# Designing a minibinder against a bacterial DUF1203 domain-containing protein

Target, the DUF1203 domain-containing protein: MMRLAVRGIPTPDADQLRRGGPDANGQAALRRRAEGQGNPCRHCLDLIAEGDDKLVLSYRPFASPQPYAETGPVFLHAAGCERYDADALPAWFGFMTQALVRGYDAHDWIVYETGRVVVGRELEAACRSILENEAVAYVHIRSKFNCFQCRVERG

Starting binder: QSELERVIERVVRENPNASLKRQLYLVSEYQSPDEVAEGLKSPRLQAKRDNPVVRKLFRYAQVGESVQ

Predicted starting complex, target first:
């Protein structure tokens, strides 16, 4: 069975944003109180607890601008956290009712035949299936709102 | 005893050395988010919030449609 490499966003990116540096739209992150349970941090990939402070910001999860380098809203723990780094998805991912997955090639373009909507419990199998395609360099998992959740690579 | 309660017991019994995170993931392979949310209405599970798996399930069952 193919091993997965699952990581949160790089710690330097998270730290720069926590210090009030510019996000993908050139703006400082907004500080908000987390309400409800649907507030995942993209650094540690854990859910930000209701009542804790979160940062809301625009993030581009690609190395460079190019036609497929979309940006969008993500959350971070305002108080800081440790980067997720494991060979499995976080347990809460299995509880998403819908998620978007798709593969990208080495030039950060979408490999269109790989895109699909799955339930959370199917996410690891979907990532493995997509990563078996030799054209695919990595997978994005995104919520049904298209908010970037994490990048998955071959381990 | 509800179906969710049986699943929790089975996962823990069959995976005693697995981490809490792994056990929770295995529950999600047997029960959809809606089935977990429904099962958590059980008075027996409501009374078991000190159980680490049960406590996390109360939190995770609420994320299904709302993940941002």
């Amino acid at each position: 069975m193919m091993r997965l490499a699952v990581r949160g966003i790089p710690t330097p990116d998270a730290d720069q944003l926590r210090r009030g540096g510019p996000d993908a739209n050139g703006q400082a992150a907004l500080r908000r109180r987390a309400e409800g349970q649907g507030n995942p941090c993209r650094h540690c990939l854990d859910l930000i607890a209701e009542g804790d402070d979160k940062l809301v910001l625009s993030y581009r999860p690609f190395a460079s601008p190019q036609p497929y380098a979309e940006t969008g809203p993500v959350f971070l723990h305002a108080a800081g956290c440790e980067r997720y780094d494991a060979d499995a998805l976080p347990a809460w991912f299995g509880f998403m009712t819908q998620a978007l997955v798709r593969g990208y090639d080495a030039h950060d373009w979408i490999v269109y035949e790989t895109g699909r909507v799955v339930v959370g419990r199917e996410l690891e199998a979907a990532c493995r299936s997509i990563l078996e395609n030799e054209a695919v360099a990595y997978v994005h998992i995104r919520s049904k709102f298209n908010c970037f959740q994490c990048r998955v690579e071959r381990g | 005893q509800s179906e969710l309660e049986r699943v929790i017991e089975r996962v823990v019994r069959e995976n005693p050395n697995a981490s809490l995170k792994r056990q929770l993931y295995l529950v999600s392979e047997y029960q959809s988010p809606d089935e977990v949310a429904e099962g958590l209405k059980s008075p027996r599970l409501q009374a078991k919030r000190d159980n680490p798996v049960v406590r996390k399930l109360f939190r995770y069952a609420q994320v299904g449609e709302s993940v941002q």

Every structure and binding effect described here is computed, not measured.

Round 1. Changing the binder's valine 36 to serine and glutamate 65 to serine lowers predicted affinity. Val36, in helix 3, rests against target Phe95, while loop residue Glu65 hydrogen-bonds to target Thr97 and forms a salt bridge with target Lys144. The variant cannot be placed reliably on the target. Small, uncharged serine may suit neither role.

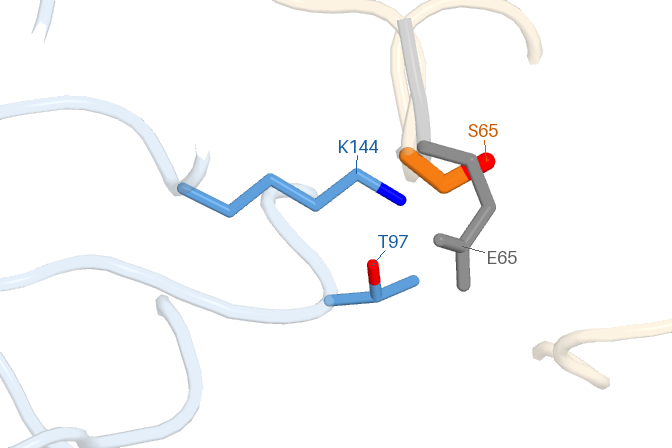
Glutamate 65 to serine near target Thr97 and Lys144, with the old side chain gray, the new one orange and target residues blue. Throughout, dashed lines are the polar contacts of just the one model drawn; the text follows the consensus of the predictions, so the two can differ.

Round 2. With alanine 61 to phenylalanine and glycine 64 to lysine, the design ranks lower. Ala61, in helix 5, only grazes target Phe95, and loop residue Gly64 hydrogen-bonds to the backbone of target Thr97. No dependable bound structure emerges, perhaps because one or both larger side chains crowd this patch.

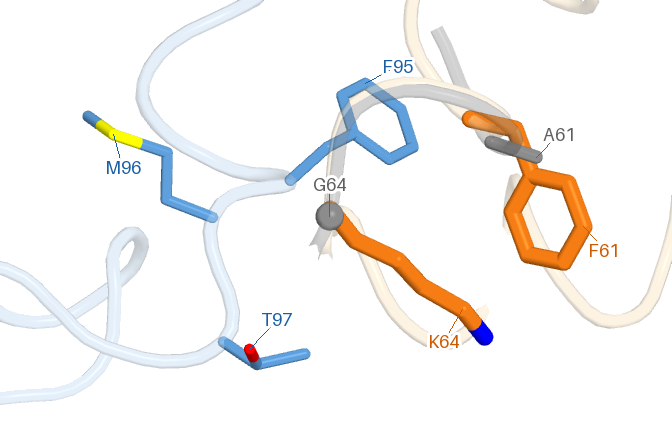
Glycine 64 to lysine and alanine 61 to phenylalanine, with target Phe95, Met96 and Thr97.

Round 3. Arginine 59 to valine and glutamine 68 to isoleucine leave predicted affinity about level. In helix 5, Val59 still touches target Gln37 but lacks arginine's hydrogen bonds. At the binder's end, Ile68 keeps backbone hydrogen bonds to target Arg42 and Gln149 and adds contact with target Cys147, though the tail loses its bonds to target Gly38 and Ser143. The starting design stays in place.

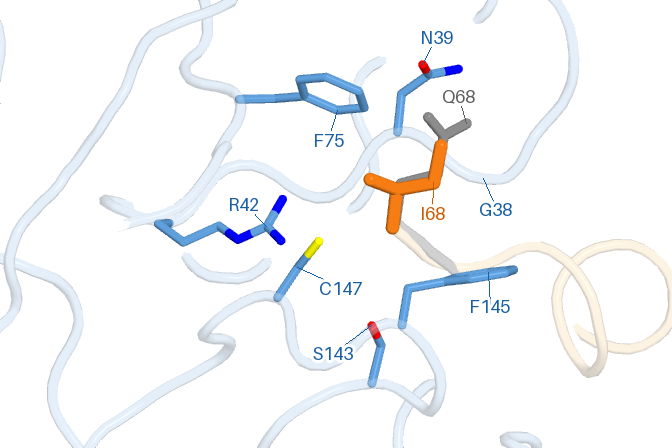
Glutamine 68 to isoleucine, with target Arg42, Phe75 and Cys147.

Round 4. A single replacement in helix 5, leucine 57 to phenylalanine, raises predicted affinity sharply. Both residues lie against target Phe95, where a broad aromatic ring may fit more snugly. The binder also shifts: Lys21, Tyr25 and Pro33 now meet target Tyr84, Ala88 and Gly94 respectively, while Ser28 leaves target Gly94 and Phe95, and Pro33 leaves target Thr97. This becomes the best design so far.

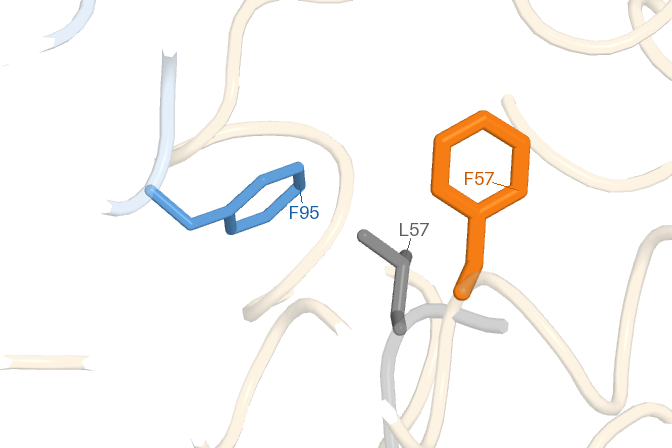
Leucine 57 to phenylalanine, beside target Phe95.

Round 5. Valine 63 to arginine with serine 66 to threonine is computed to be strongly unfavorable. Val63, in helix 5, sits among target Leu47, Trp92 and Phe95, whereas loop residue Ser66 hardly meets the target. The new complex is uncertain. A long, charged side chain in that hydrophobic cluster is a plausible cause, but neither replacement is tested alone.

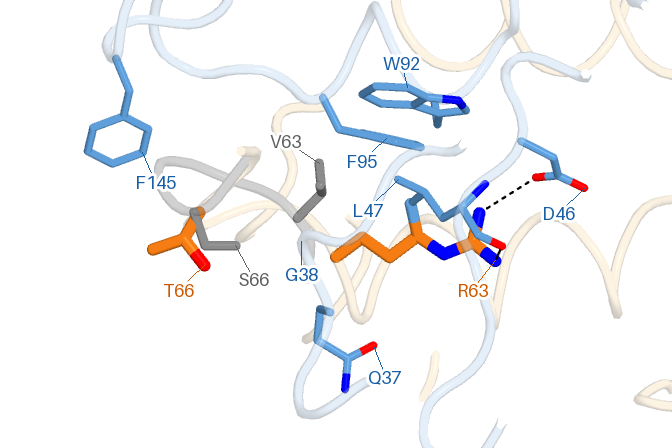
Valine 63 to arginine and serine 66 to threonine, with target Leu47, Trp92, Phe95 and Phe145.

Round 6. After leucine 24 to phenylalanine and glutamine 68 to methionine, the binder is predicted to bind much more weakly. Leu24, in helix 2, brushes target Ala91, and Gln68 hydrogen-bonds to the target through its backbone. Methionine could offer the same backbone, so bulk at position 24 is a suspect, but there is no reliable model to check.

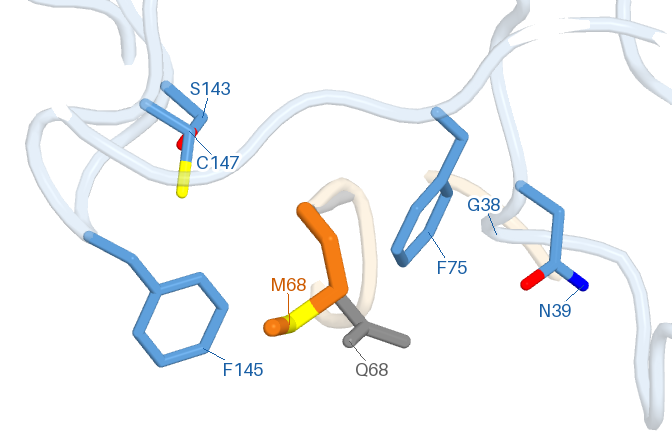
Glutamine 68 to methionine, with target Gly38 and Phe75.

Round 7. Phenylalanine 57 to valine with arginine 59 to glutamate ranks about the same as the best design so far. Val57 scarcely reaches target Phe95, the shifts of round 4 reverse, and Glu59 touches target Gln37 as arginine does. The contacts do not explain the tie, although glutamate might offset a loss at position 57. Phe57 and Arg59 are retained.

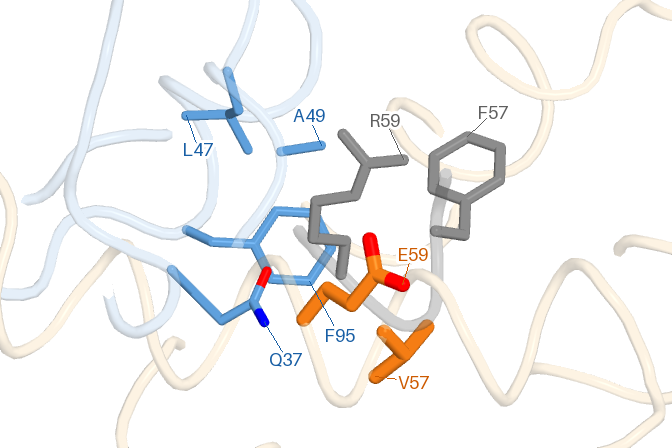
Arginine 59 to glutamate and phenylalanine 57 to valine, with target Gln37, Leu47 and Phe95.

Round 8. Changing glycine 64 to tyrosine makes predicted affinity fall steeply. Gly64 pairs backbone to backbone with target Thr97, and the variant has no trustworthy placement. Lacking a side chain, glycine allows close approaches and unusual backbone angles. This loop probably needs that freedom, which would also fit the lysine result in round 2.

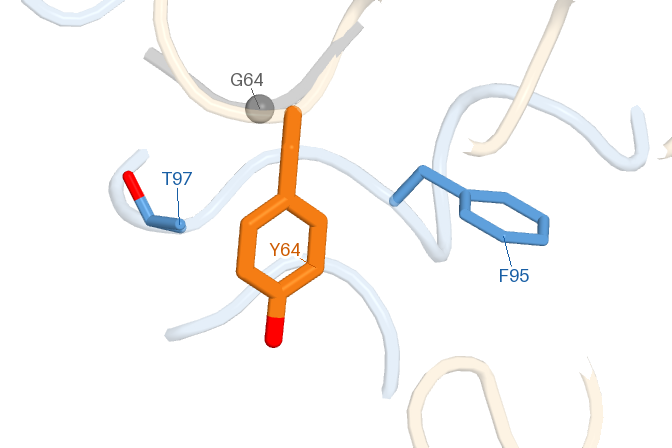
Glycine 64 to tyrosine, with target Phe95 and Thr97.

Round 9. Tyrosine 60 to asparagine is predicted to bind far worse. From helix 5, Tyr60 nestles against target Leu47, Ala91, Trp92 and Phe95 and hydrogen-bonds to target Asp46. Asparagine is presumably too short and polar to fill this hydrophobic site, and the model no longer settles on a binding arrangement.

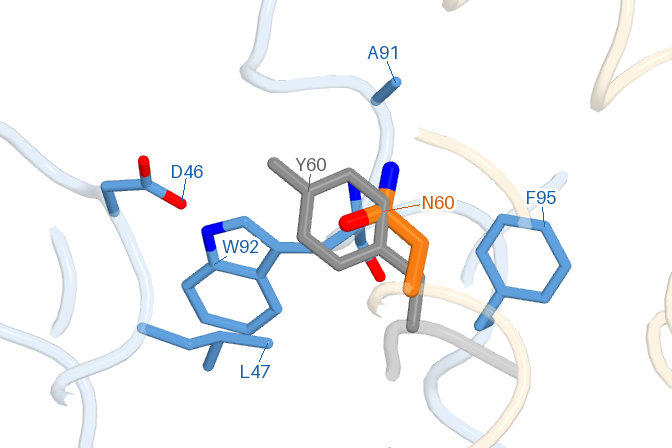
Tyrosine 60 to asparagine, with target Asp46, Leu47, Trp92 and Phe95.

Round 10. Together, lysine 21 to phenylalanine and arginine 59 to phenylalanine rank much lower. Lys21, in helix 2, leans on target Tyr84, and Arg59 on target Gln37. The variant's contacts cannot be read with confidence. Rigid nonpolar rings may be a poor match for one or both of these partly polar sites.

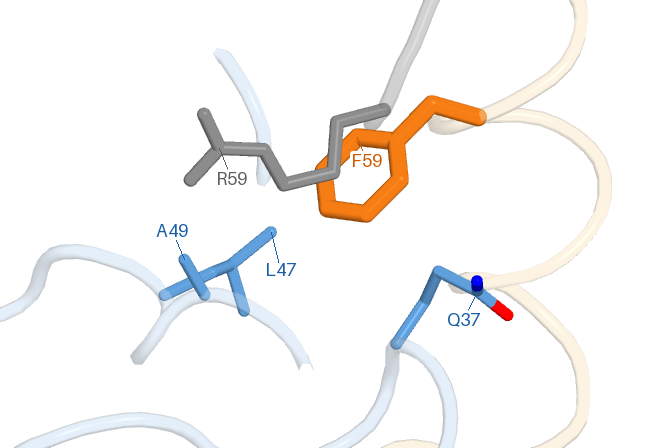
Arginine 59 to phenylalanine, with target Gln37, Leu47 and Ala49.

Round 11. On its own, leucine 24 to histidine is computed to be highly unfavorable. Leucine's faint contact with target Ala91 does not explain so large a loss, and the variant yields no reliable complex. Taken with round 6, this suggests that rings fit badly here, possibly by disturbing the binder's own helix packing.

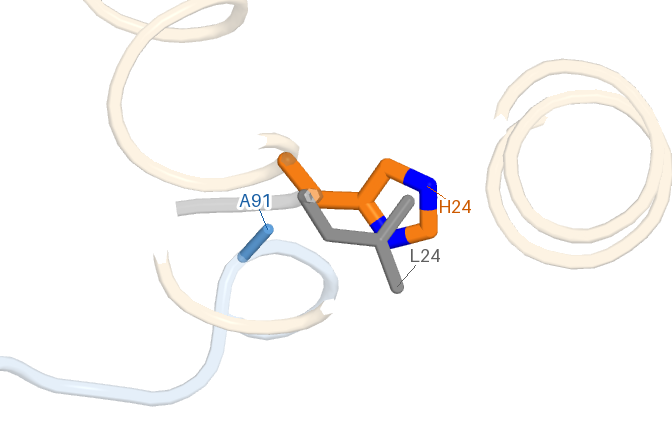
Leucine 24 to histidine, beside target Ala91.

Round 12. With lysine 21 to glutamine and alanine 61 to valine, predicted affinity rises. Gln21 trades contact with target Tyr84 for a hydrogen bond to target Asp46. Val61 keeps alanine's contact with target Phe95 and offers it a little more nonpolar surface. Either could account for the gain, and both are carried forward.

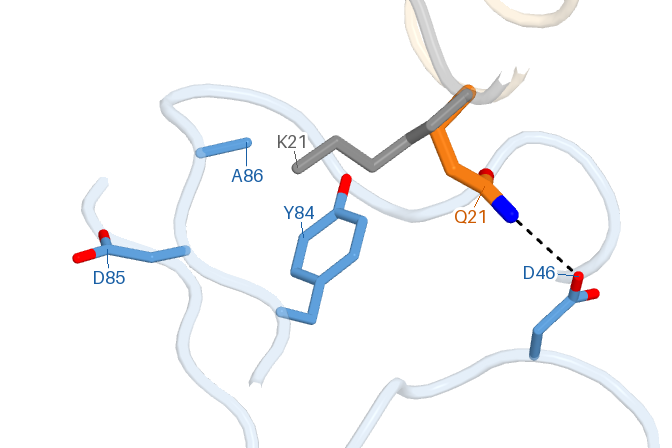
Lysine 21 to glutamine, with target Asp46 and Tyr84.

Round 13. Aspartate 34 to glutamate is computed to be roughly neutral. Asp34, in helix 3, has no stable target partner, while the longer glutamate forms a salt bridge with target Arg121. Such pairs often add little, since both charges already interact well with water. The replacement is not kept.

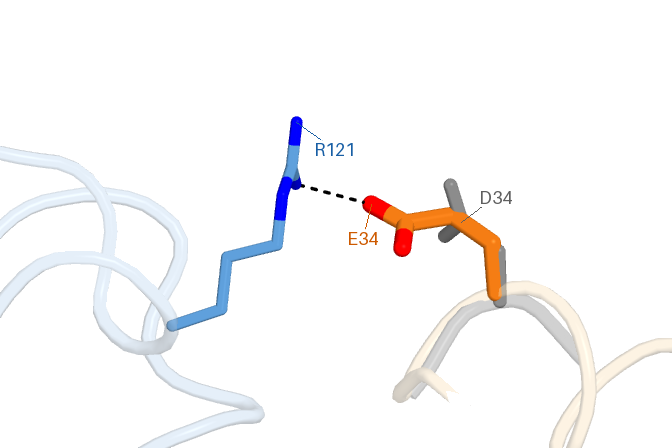
Aspartate 34 to glutamate, beside target Arg121.

Round 14. Changing glutamine 68 to valine gives a binder predicted to bind more weakly. Val68 preserves the backbone hydrogen bonds to target Gly38 and Arg42 and the contact with target Phe75, and binder Val63 even gains contact with target Met96. The contacts therefore leave the loss unexplained, and Gln68 stays.

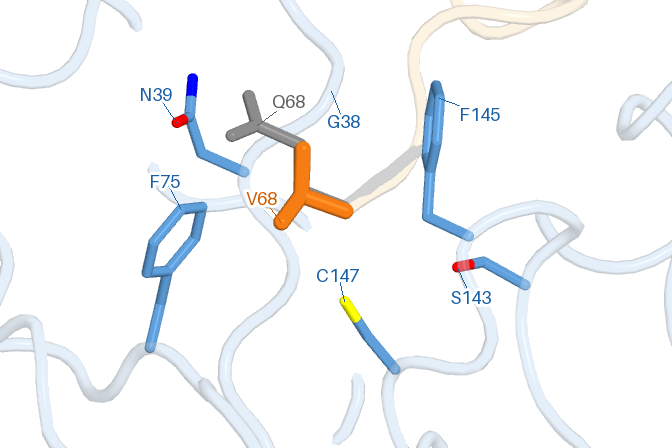
Glutamine 68 to valine, with target Gly38 and Phe75.

Round 15. Glutamine 21 to glutamate with tyrosine 25 to arginine is predicted to bind more tightly. Glu21 lies along target Tyr84 and Pro90 and hydrogen-bonds to the backbone of target Ala91. One helical turn away, Arg25 exchanges contact with target Ala88 for a hydrogen bond to target Tyr84 and contact with target Ala91. These gains apparently outweigh the bonds to target Asp46 lost by binder positions 21 and 60. Both replacements join the best design so far.

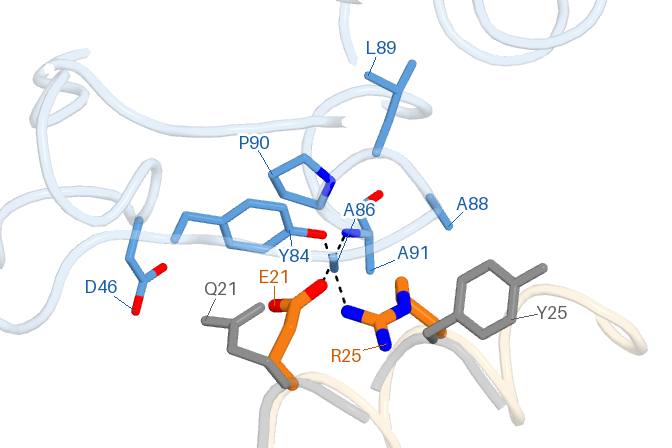
Tyrosine 25 to arginine and glutamine 21 to glutamate, with target Tyr84, Pro90 and Ala91.

Round 16. Changing glutamate 21 to glutamine and serine 28 to threonine leaves the ranking essentially unchanged. Gln21 and Tyr60 regain their hydrogen bonds to target Asp46, while position 28, in helix 2, only skims the target with either residue. This hints that Arg25 matters more than Glu21 in round 15, though Thr28 clouds the comparison. Neither replacement is kept.

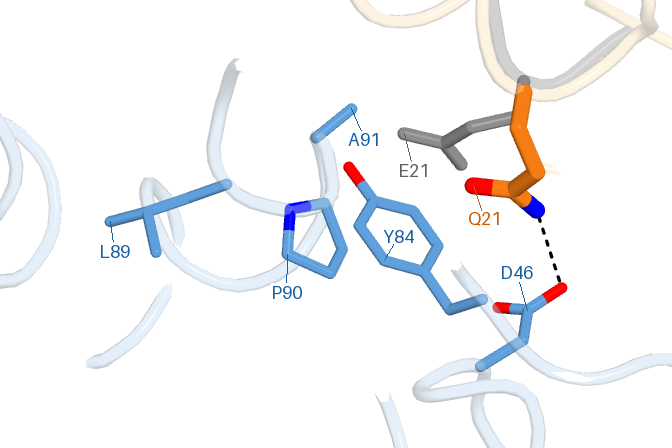
Glutamate 21 to glutamine, with target Asp46, Tyr84 and Ala91.

Round 17. With proline 33 to glutamine and phenylalanine 57 to asparagine, predicted affinity falls heavily. Pro33, in helix 3, touches target Gly94, Phe95 and Arg121, of which Gln33 retains only Phe95. Asn57 hardly reaches that ring, and binder Val67 loses its backbone hydrogen bond to target Ser143. The likely cost is swapping nonpolar cover around target Phe95 for polar amides.

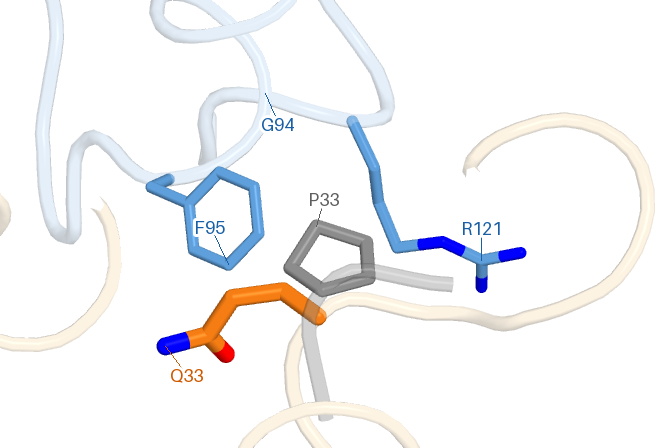
Proline 33 to glutamine, with target Gly94, Phe95 and Arg121.

Round 18. Phenylalanine 57 to leucine with valine 67 to phenylalanine ranks lower. In the tail, Phe67 keeps valine's neighbors and adds target Gln149, but loses the backbone hydrogen bond to target Ser143. Leu57 still meets target Phe95, yet helix 2 rearranges its contacts, with Glu21 and Arg25 releasing target Tyr84. Undoing round 4 could explain the drop, so the effect of Phe67 is unclear.

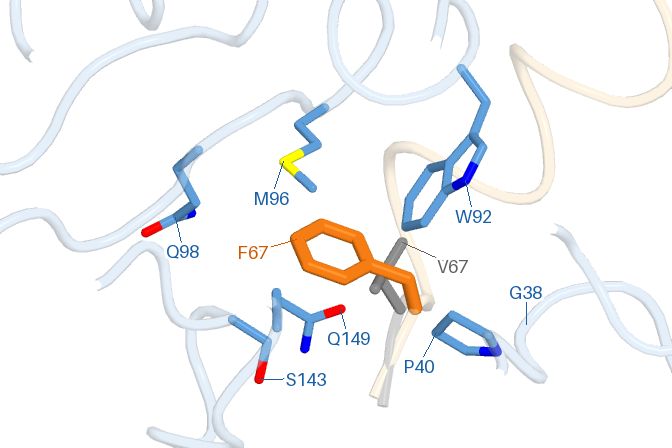
Valine 67 to phenylalanine, with target Pro40, Trp92, Met96 and Ser143.

The best design overall comes from round 15 and ranks far higher than the start. It carries lysine 21 to glutamate, tyrosine 25 to arginine, leucine 57 to phenylalanine and alanine 61 to valine, and its interface is predicted with confidence.

Final binder: QSELERVIERVVRENPNASLERQLRLVSEYQSPDEVAEGLKSPRLQAKRDNPVVRKFFRYVQVGESVQ

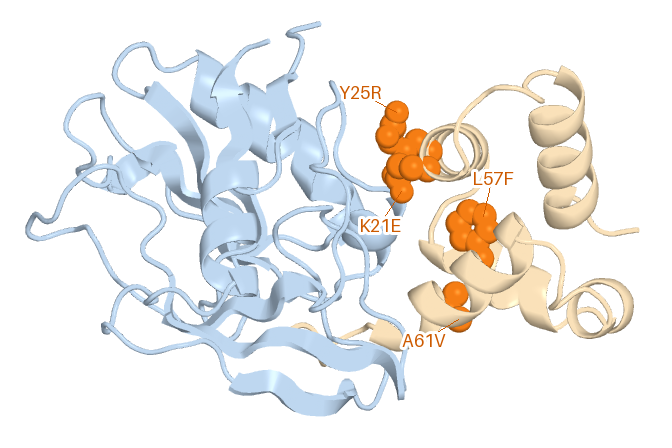
The final complex, with the target pale blue, the binder pale orange and side chains that differ from the start as orange spheres.

The predictions favor a binder that covers target Phe95 and nearby Leu47 and Trp92 with hydrophobic side chains. Helix 5 supplies aromatic Phe57 and Tyr60 and compact Val61 and Val63, supported by Pro33 and Val36 from helix 3. Phenylalanine ranks well above leucine at position 57, although valine ties with it when accompanied by Glu59.

In the binder's tail, the favored arrangement has Gly64 against the backbone of target Thr97, acidic Glu65 beside target Lys144, nonpolar Val67 against target Pro40, Trp92 and Met96, and Gln68 bonding through its backbone. On helix 2, the predictions favor hydrogen-bonding side chains: glutamate or glutamine at position 21, and arginine at 25.

The clearest things to avoid, each computed to be unfavorable alone, are a bulky residue such as tyrosine at 64, a short polar one such as asparagine at 60, histidine at 24 and valine at 68. Paired replacements also argue against polar or charged side chains around target Phe95. An added salt bridge or contact does not by itself ensure higher predicted affinity.